Editing a nanobody against a DUF6998 domain protein

The target is a DUF6998 domain-containing protein from Bacteroidota, possibly just one domain of it: MIELPELKIIAEALRSLRAKNIIRTKNLVGDLGEYYCKEKIGLKLEENAVNKGFDAIDTDGLKVEIKTRRTTEGRSKVIFRSFDFDYCLYVELNENYAPIEILKIEVNELIDNLELNYKRLSVSKIKKIKSCKIL

The starting nanobody, numbered sequentially like the target: QVQLVESGGGLVQAGGSLRLSCTASGYISRVGPMAWYRQAPGKERELVAAINRRGSTEYADSVKGRFTISRDNTKNTVSLQMDSLKPEDTAVYYCNAPIRGAVPRVLPEFWGQGTQVTVSS

Modelled complex:
């Protein structure tokens, strides 16, 4: 049986992050994005985000969608399952999973810039449309 | 109740022009990209032209240089100016848009009823 000692270290780190409620699903990148946004602006994360169509509620009661991308990922598009939210937080992580940018984008700015396939925007477009940088 | 209302179709001789118009009406908060599709008898529905709210456009190769799409965001209207028409342009033309209502879980997509364009030799 081949054992890789690095995998034990990974498993221990993941258990620790779960115990701290930093990650809560199998989607490490998405969970980290939600964690960083919660730390930055105080969000209440939704327990059943799929059914609600948004990820969190901010301190003013506004609906928040969080989209997270790690810069080492090859996807150049961001896909939205709905637009039933008030704004999006777009999060970029570096290869070490640290946040390098968080952009606040009002929902109407996203809708105004939708591609013909109206569920998505390119990453380059997201960085060019009107936004508020919060990191 | 959202409606897309099309107008401007008809019969025209080859080389002529038509202008199609489509207006989104009802209880709407925002209209996303708007598009014209067409479907000839026995063929699949195909994209003709699309325009997003910022004015960025796309065209099918078969219509580039002959058709021009435009929109008026204050009236939620999209228009298709069709010049140098050919018999191959004969089809039912459909207006299409994703439209955000007052309380959507999704940005639902709406279609018009279609308007016939017939180009004779």
């Amino acid at each position: 049986m081949i054992e890789l000692p690095e995998l034990k270290i990974i498993a221990e780190a993941l258990r620790s992050l779960r115990a701290k409620n930093i990650i809560r699903t199998k989607n490490l990148v998405g969970d980290l994005g939600e964690y960083y946004c919660k730390e930055k602006i105080g969000l209440k994360l939704e327990e059943n985000a799929v059914n609600k169509g948004f990820d969190a509620i901010d301190t003013d009661g506004l609906k928040v969608e969080i989209k997270t991308r790690r810069t080492t990922e090859g996807r150049s598009k961001v896909i939205f399952r709905s637009f039933d939210f008030d704004y999006c937080l777009y999060v970029e992580l570096n290869e070490n999973y640290a946040p390098i940018e968080i952009l606040k984008i009002e929902v109407n700015e996203l809708i105004d810039n939708l591609e013909l396939n109206y569920k998505r925007l390119s990453v380059s477009k997201i960085k060019k449309i009107k936004s508020c940088k919060i990191l | 109740q959202v409606q897309l209302v099309e107008s401007g179709g008809g019969l025209v001789q080859a080389g002529g022009s038509l202008r199609l118009s489509c207006t989104a009406s009802g209880y709407i908060s925002r209209v996303g990209p708007m598009a014209w599709y067409r479907q000839a008898p026995g063929k699949e529905r195909e994209l003709v032209a699309a325009i997003n709210r910022r004015g960025s456009t796309e065209y099918a190769d078969s219509v580039k240089g002959r058709f021009t799409i435009s929109r008026d965001n204050t009236k939620n209207t999209v228009s298709l100016q069709m010049d140098s028409l050919k018999p191959e342009d004969t089809a039912v033309y459909y207006c299409n848009a994703p439209i955000r209502g007052a309380v959507p879980r999704v940005l639902p997509e709406f279609w018009g009823q279609g308007t016939q364009v017939t180009v004779s030799s």

All structures and outcomes here come from a computational model, so they are predictions that no measurement has checked.

Problem: What does V106D, in the binder's CDR3 loop, do to the starting design?

Solution: It is predicted to destabilize the complex. Binder V106 grazes target S82, whereas the aspartate finds no lasting partner. The pose shifts: binder P98 reaches target L114 and binder R100 pairs with target D86, but binder R54 stops resting against target D112. Only improvements are carried forward, so the start remains the best design so far.

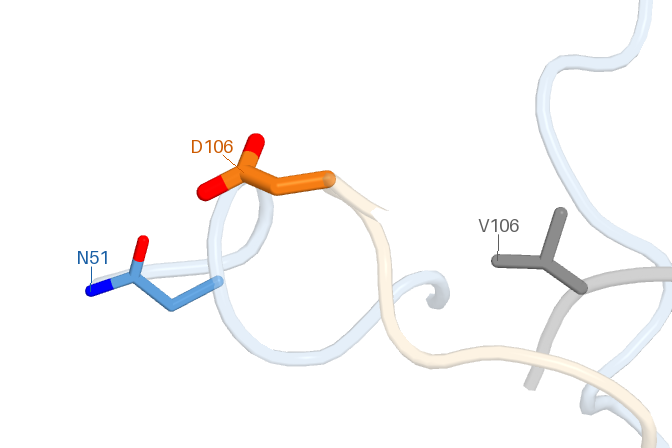
V106D near target N51, with the old binder laid onto the new pose; old side chains are gray, new ones orange and target residues blue. In every panel, a dashed line is a polar contact in that particular model; some don't hold up in repeat predictions, and the text doesn't count them.

Problem: How does a mutant with V31A in CDR1 and P104D in CDR3 fare?

Solution: The calculation strongly disfavors it. Binder V31 only brushes target I111 and binder P104 has no steady partner, yet the mutant cannot be placed reliably. The contacts do not explain this, though losing proline's rigidity could matter.

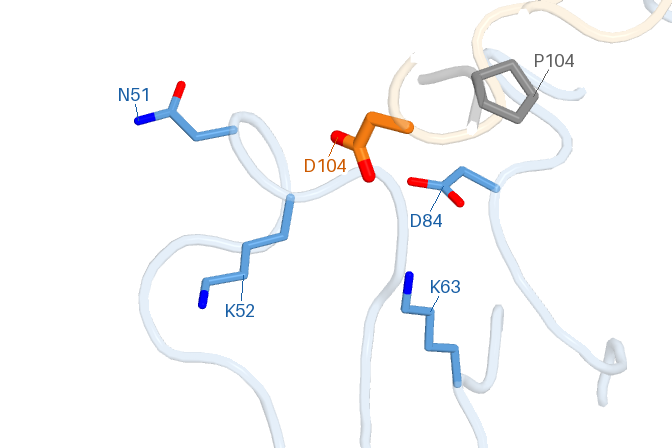
P104D laid onto the earlier pose, with target N51, K52, K63 and D84.

Problem: What happens with V31E in CDR1 and R100T in CDR3?

Solution: The pair is predicted to be neutral. Binder E31 skims target I111 as the valine does. Binder R100 hydrogen-bonds to the backbone of target F85 and lies against V107 and I111, and threonine keeps none of this. Either those contacts are dispensable or the other edit compensates. Neither edit is kept.

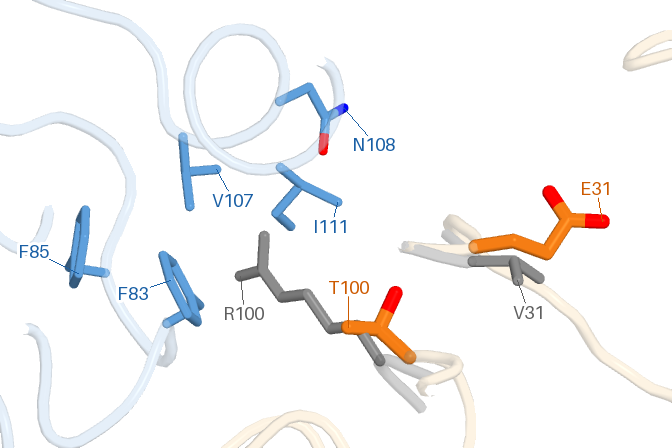
R100T and V31E, with target F83, F85, V107, N108 and I111.

Problem: What is the effect of R53N alone, in CDR2?

Solution: It is predicted to be deleterious. The salt bridge from binder R53 to target D112 becomes a hydrogen bond, plausibly a weaker link here. The pose also moves, bringing binder N52 to target L116, binder R100 to target D86 and binder E109 into a hydrogen bond with target Y118, while binder L107 leaves target F83.

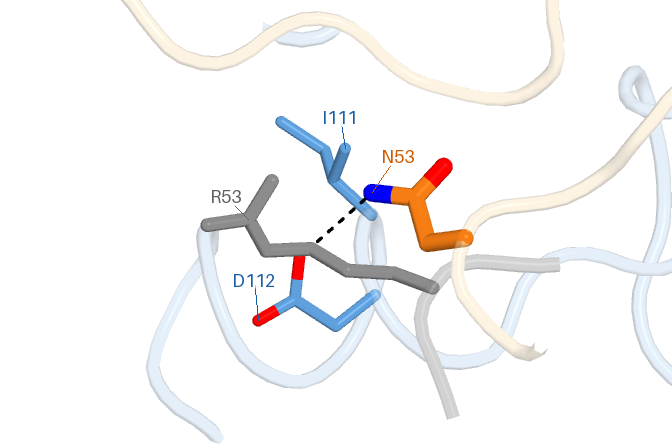
R53N, with target I111 and D112.

Problem: And if R53N comes with R30S in CDR1?

Solution: This mutant is disfavored too. Binder S30 still sits against target N108 and I111, but positions 30 and 53 both trade salt bridges with target D112 for hydrogen bonds. Binder R54 loses its packing against D112, while binder P33 gains target L116. Since R53N alone already loses ground, the serine's share is unclear.

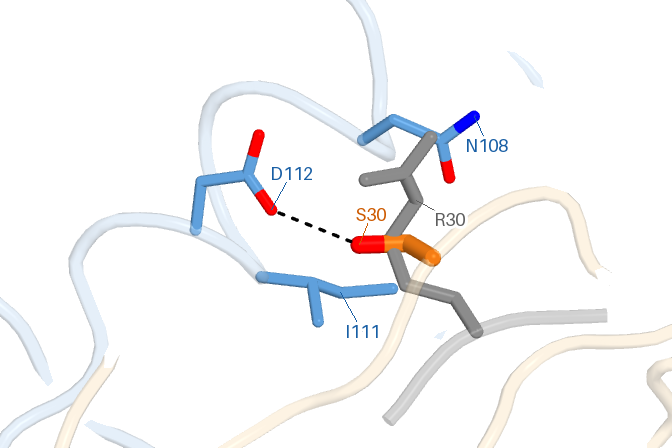
R30S, with target N108, I111 and D112.

Problem: What follows from reversing charges with E58R in CDR2 and R105E in CDR3?

Solution: The pair is predicted to destabilize the complex. Binder R58 settles against target L116, which the glutamate only grazes. Binder R105 lightly touches target F83 and D84, and E105 retains only the touch on D84. An acid near target D84 and D86 may be repelled, although neither edit is tested alone.

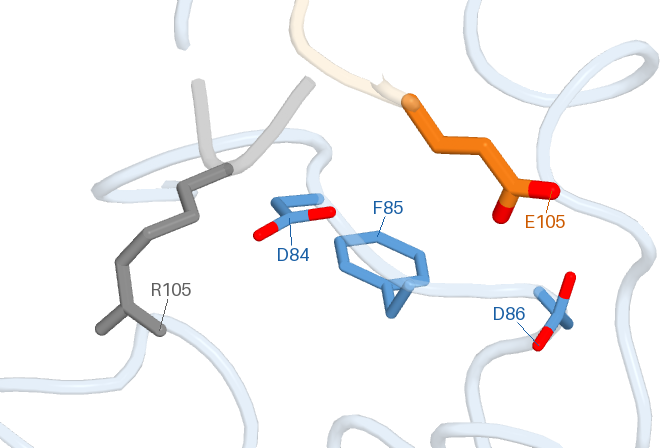
R105E, with the old binder laid onto the new pose, and target D84, F85 and D86.

Problem: How does R30K, in CDR1, fare?

Solution: It is predicted to be strongly deleterious. Binder R30 lies along target N108 and I111 and forms a salt bridge with D112, but the lysine mutant has no trustworthy placement. Positive charge alone seems insufficient. Arginine's flat, hydrogen-bonding tip may matter, though that does not explain why the serine mutant can still be placed.

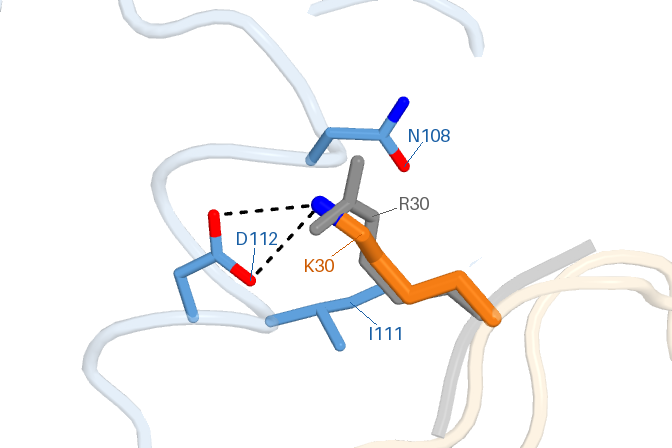
R30K, with target N108, I111 and D112.

Problem: What do P104I and V106L, both in CDR3, do together?

Solution: They are strongly disfavored by the calculation, which finds no dependable binding mode. The original residues offer only a light touch from binder V106 on target S82, so lost contacts explain little. Both mutants lacking P104 fare badly, hinting that it shapes the loop, but each carries another edit.

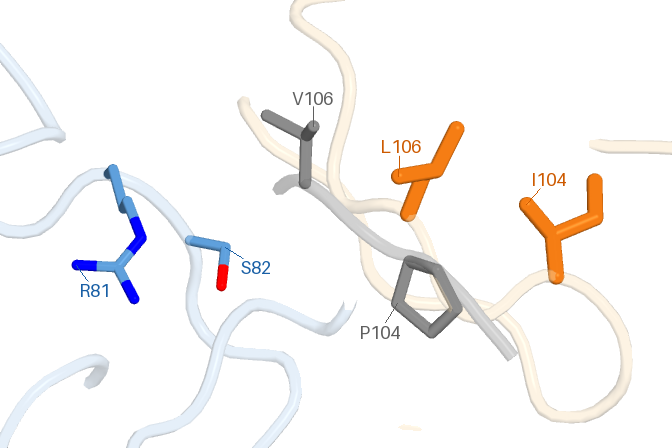
V106L and P104I laid onto the earlier pose, with target R81 and S82.

Problem: What about N52R in CDR2 with R100E in CDR3?

Solution: The pair is predicted to destabilize the complex greatly, leaving its geometry uncertain. Binder N52 sits at the edge of target D112, N113 and L114, where arginine may not fit. Glutamate at binder position 100 cannot donate arginine's hydrogen bond to the target F85 backbone. Threonine loses that bond in a neutral mutant, so the added charge or N52R is a likelier cause.

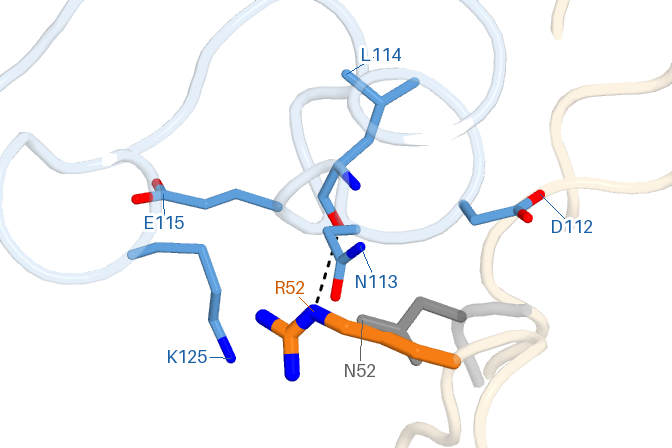
N52R, with target D112, N113, L114, E115 and K125.

Problem: What does R53W do in CDR2?

Solution: The calculation strongly disfavors it and cannot settle on a pose. Tryptophan cannot reproduce the salt bridge from binder R53 to target D112. Asparagine also gives up that bridge at a smaller cost, so the bulky indole ring is probably part of the trouble.

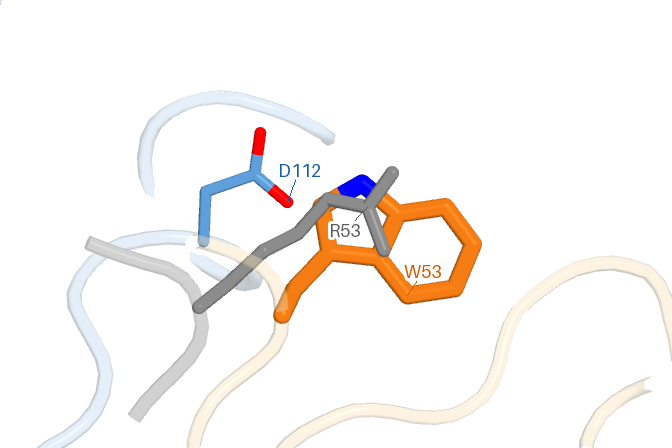
R53W, with target D112.

Problem: How do R53Y in CDR2 and E109W in CDR3 fare together?

Solution: They are predicted to be neutral. Binder Y53 rests on target D112 without a salt bridge. Binder W109 keeps the glutamate's contact with target Y118 and adds a hydrogen bond to it, while binder N52 gains one to target E115. Gains may offset the loss, and the starting design stays.

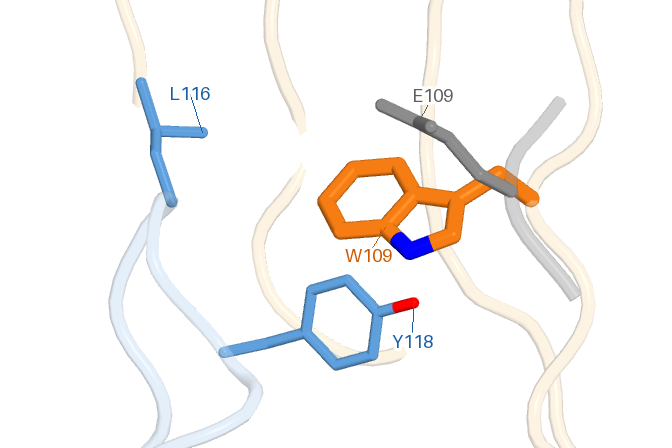
E109W, with target L116 and Y118.

Problem: What is the effect of P108Y, in CDR3?

Solution: It is predicted to be strongly beneficial, and this mutant becomes the best design so far. Neither proline nor tyrosine at binder position 108 makes steady contact with the target, although binder N52 gains a hydrogen bond to target E115. The effect is presumably indirect: replacing proline may let CDR3 adopt a more suitable shape.

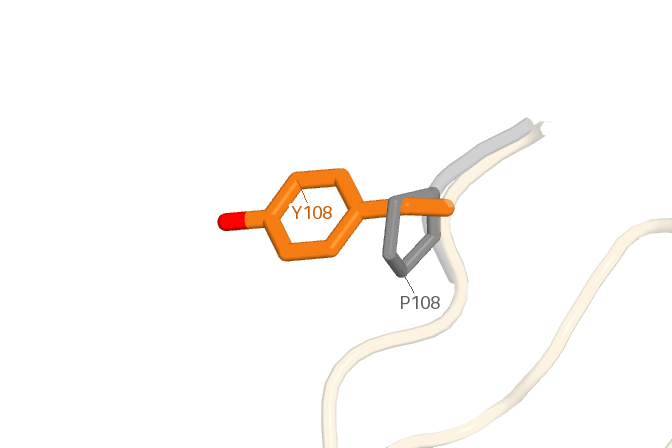
P108Y, with no target residue close enough to be drawn.

Problem: With Y108 in place, what do R53N in CDR2 and V106D in CDR3 do together?

Solution: They are predicted to stabilize the complex, and both join the best design so far. Binder N53 again swaps the salt bridge to target D112 for a hydrogen bond. Binder V106 here rests on target D84, while D106 lies against both S82 and D84 and hydrogen-bonds to S82 and the F83 backbone. Each edit is deleterious alone in the starting design, so Y108 may position the loop to use the aspartate, or the edits may depend on each other.

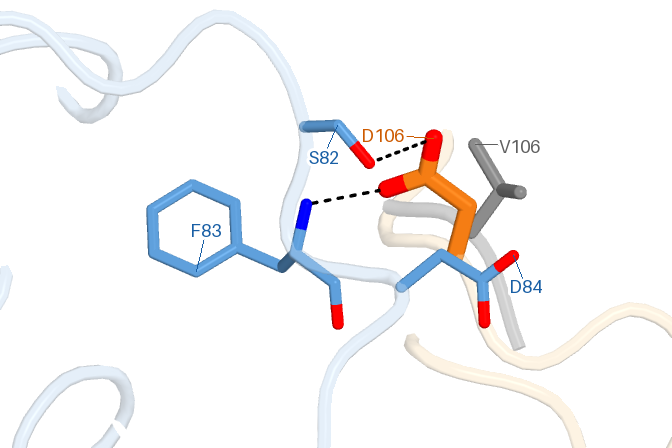
V106D, with target S82, F83 and D84.

Problem: What does R105K change in CDR3?

Solution: Its predicted effect is neutral, and it is not kept. Binder R105 now forms a salt bridge with target D86, whereas lysine merely brushes F83 and D84. The bridge therefore seems to add little, at least while the position stays positive.

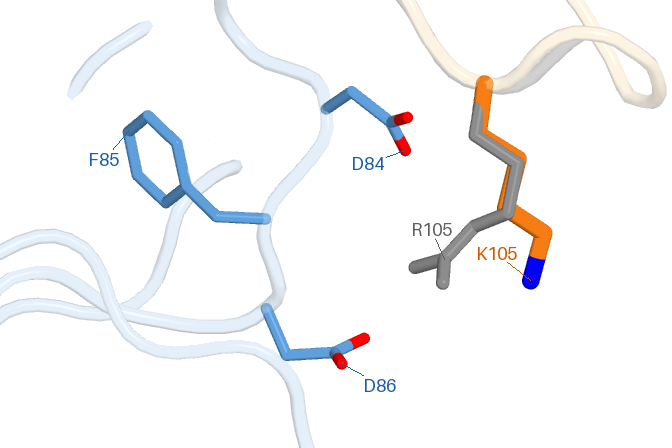
R105K, with target D84, F85 and D86.

Problem: How does the mutant with R54K in CDR2 and P98A in CDR3 compare?

Solution: The calculation finds little difference, so neither edit is retained. Binder K54 lies against target D112 and N113 but lacks arginine's salt bridges to target E109 and D112. Binder A98 meets target Y118 as proline does. Both substitutions broadly preserve chemical character, which may explain the tolerance.

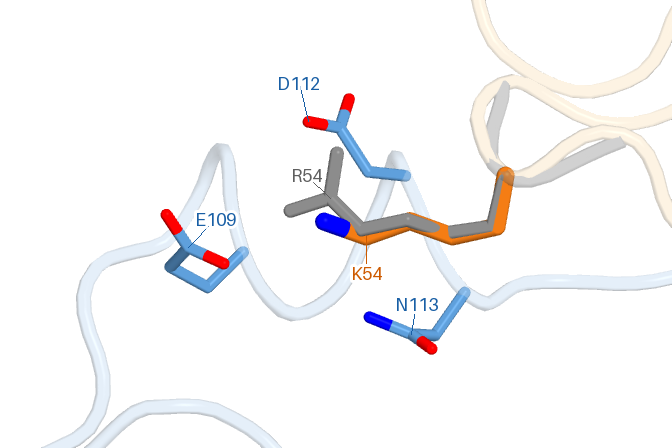
R54K, with target E109, D112 and N113.

Problem: What comes of P33L in CDR1 with S56V in CDR2?

Solution: The pair is predicted to be deleterious. Binder P33 rests on target L114 and E115, while leucine meets E115 and L116. Valine lacks the hydroxyl through which binder S56 hydrogen-bonds to target E115, and binder N52 loses its bond to that glutamate too. Binder E58 gains target L116, but this apparently does not make up for stripping E115 of polar partners.

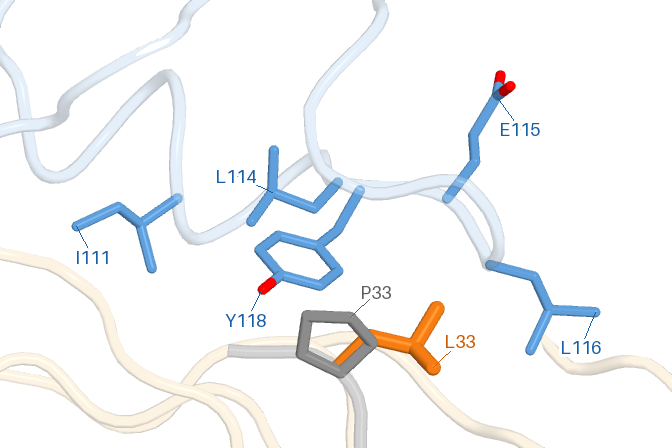
P33L, with target I111, L114, E115, L116 and Y118.

Problem: What happens with R30F in CDR1 and D106F in CDR3?

Solution: The mutant is strongly disfavored, and no reliable complex emerges. Phenylalanine can supply neither the salt bridge from binder R30 to target D112 nor the hydrogen bonds from binder D106 to target S82 and the F83 backbone. Either loss, or the added bulk, could be responsible.

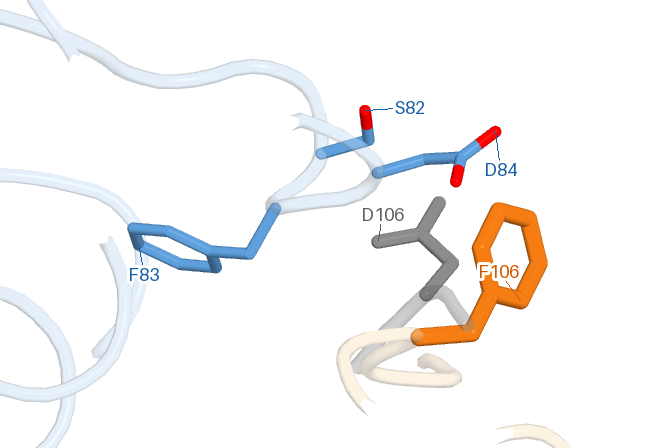
D106F, with target S82, F83 and D84.

The best design overall carries R53N, V106D and P108Y, and the calculation strongly favors it over the start, with a confidently modelled interface: QVQLVESGGGLVQAGGSLRLSCTASGYISRVGPMAWYRQAPGKERELVAAINNRGSTEYADSVKGRFTISRDNTKNTVSLQMDSLKPEDTAVYYCNAPIRGAVPRDLYEFWGQGTQVTVSS

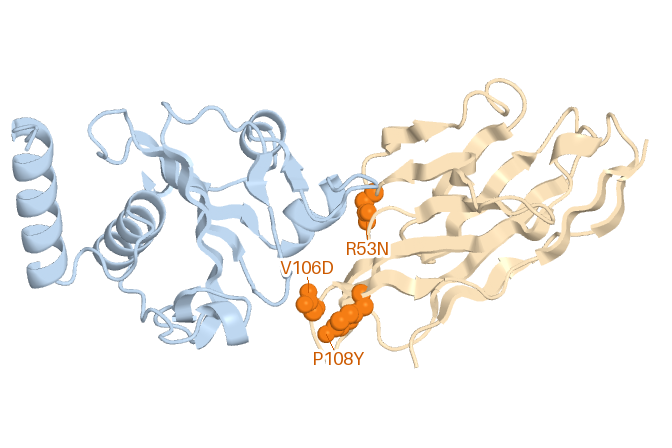
The final complex, with the target pale blue, the binder pale orange and the side chains that differ from the start as orange spheres.

Against this target, the predictions favor polar partners for the acidic helix bearing target E109 and D112. Binder position 30 does best as arginine, position 54 appears to accept arginine or lysine, and position 53 can be asparagine alongside D106 and Y108. In the following target loop, E115 takes hydrogen bonds from binder N52 and S56, while L114, L116 and Y118 meet the nonpolar binder residues P33, L47, A50, P98 and L107.

At the target loop from S82 to D86, the predictions favor a hydrogen-bonding aspartate at binder position 106, though only in that same combination, and a positive residue at 105. Binder R100 bonds to this loop's backbone but may be replaceable. The clearest single gain is tyrosine at binder position 108, which has no steady target contact.

The predictions argue against lysine at binder position 30 and tryptophan at 53. Less certainly, because these edits come in pairs, they also discourage replacing P104, placing acids at 100 or 105, enlarging N52, removing the S56 hydroxyl, and putting large hydrophobic residues at 30 or 106.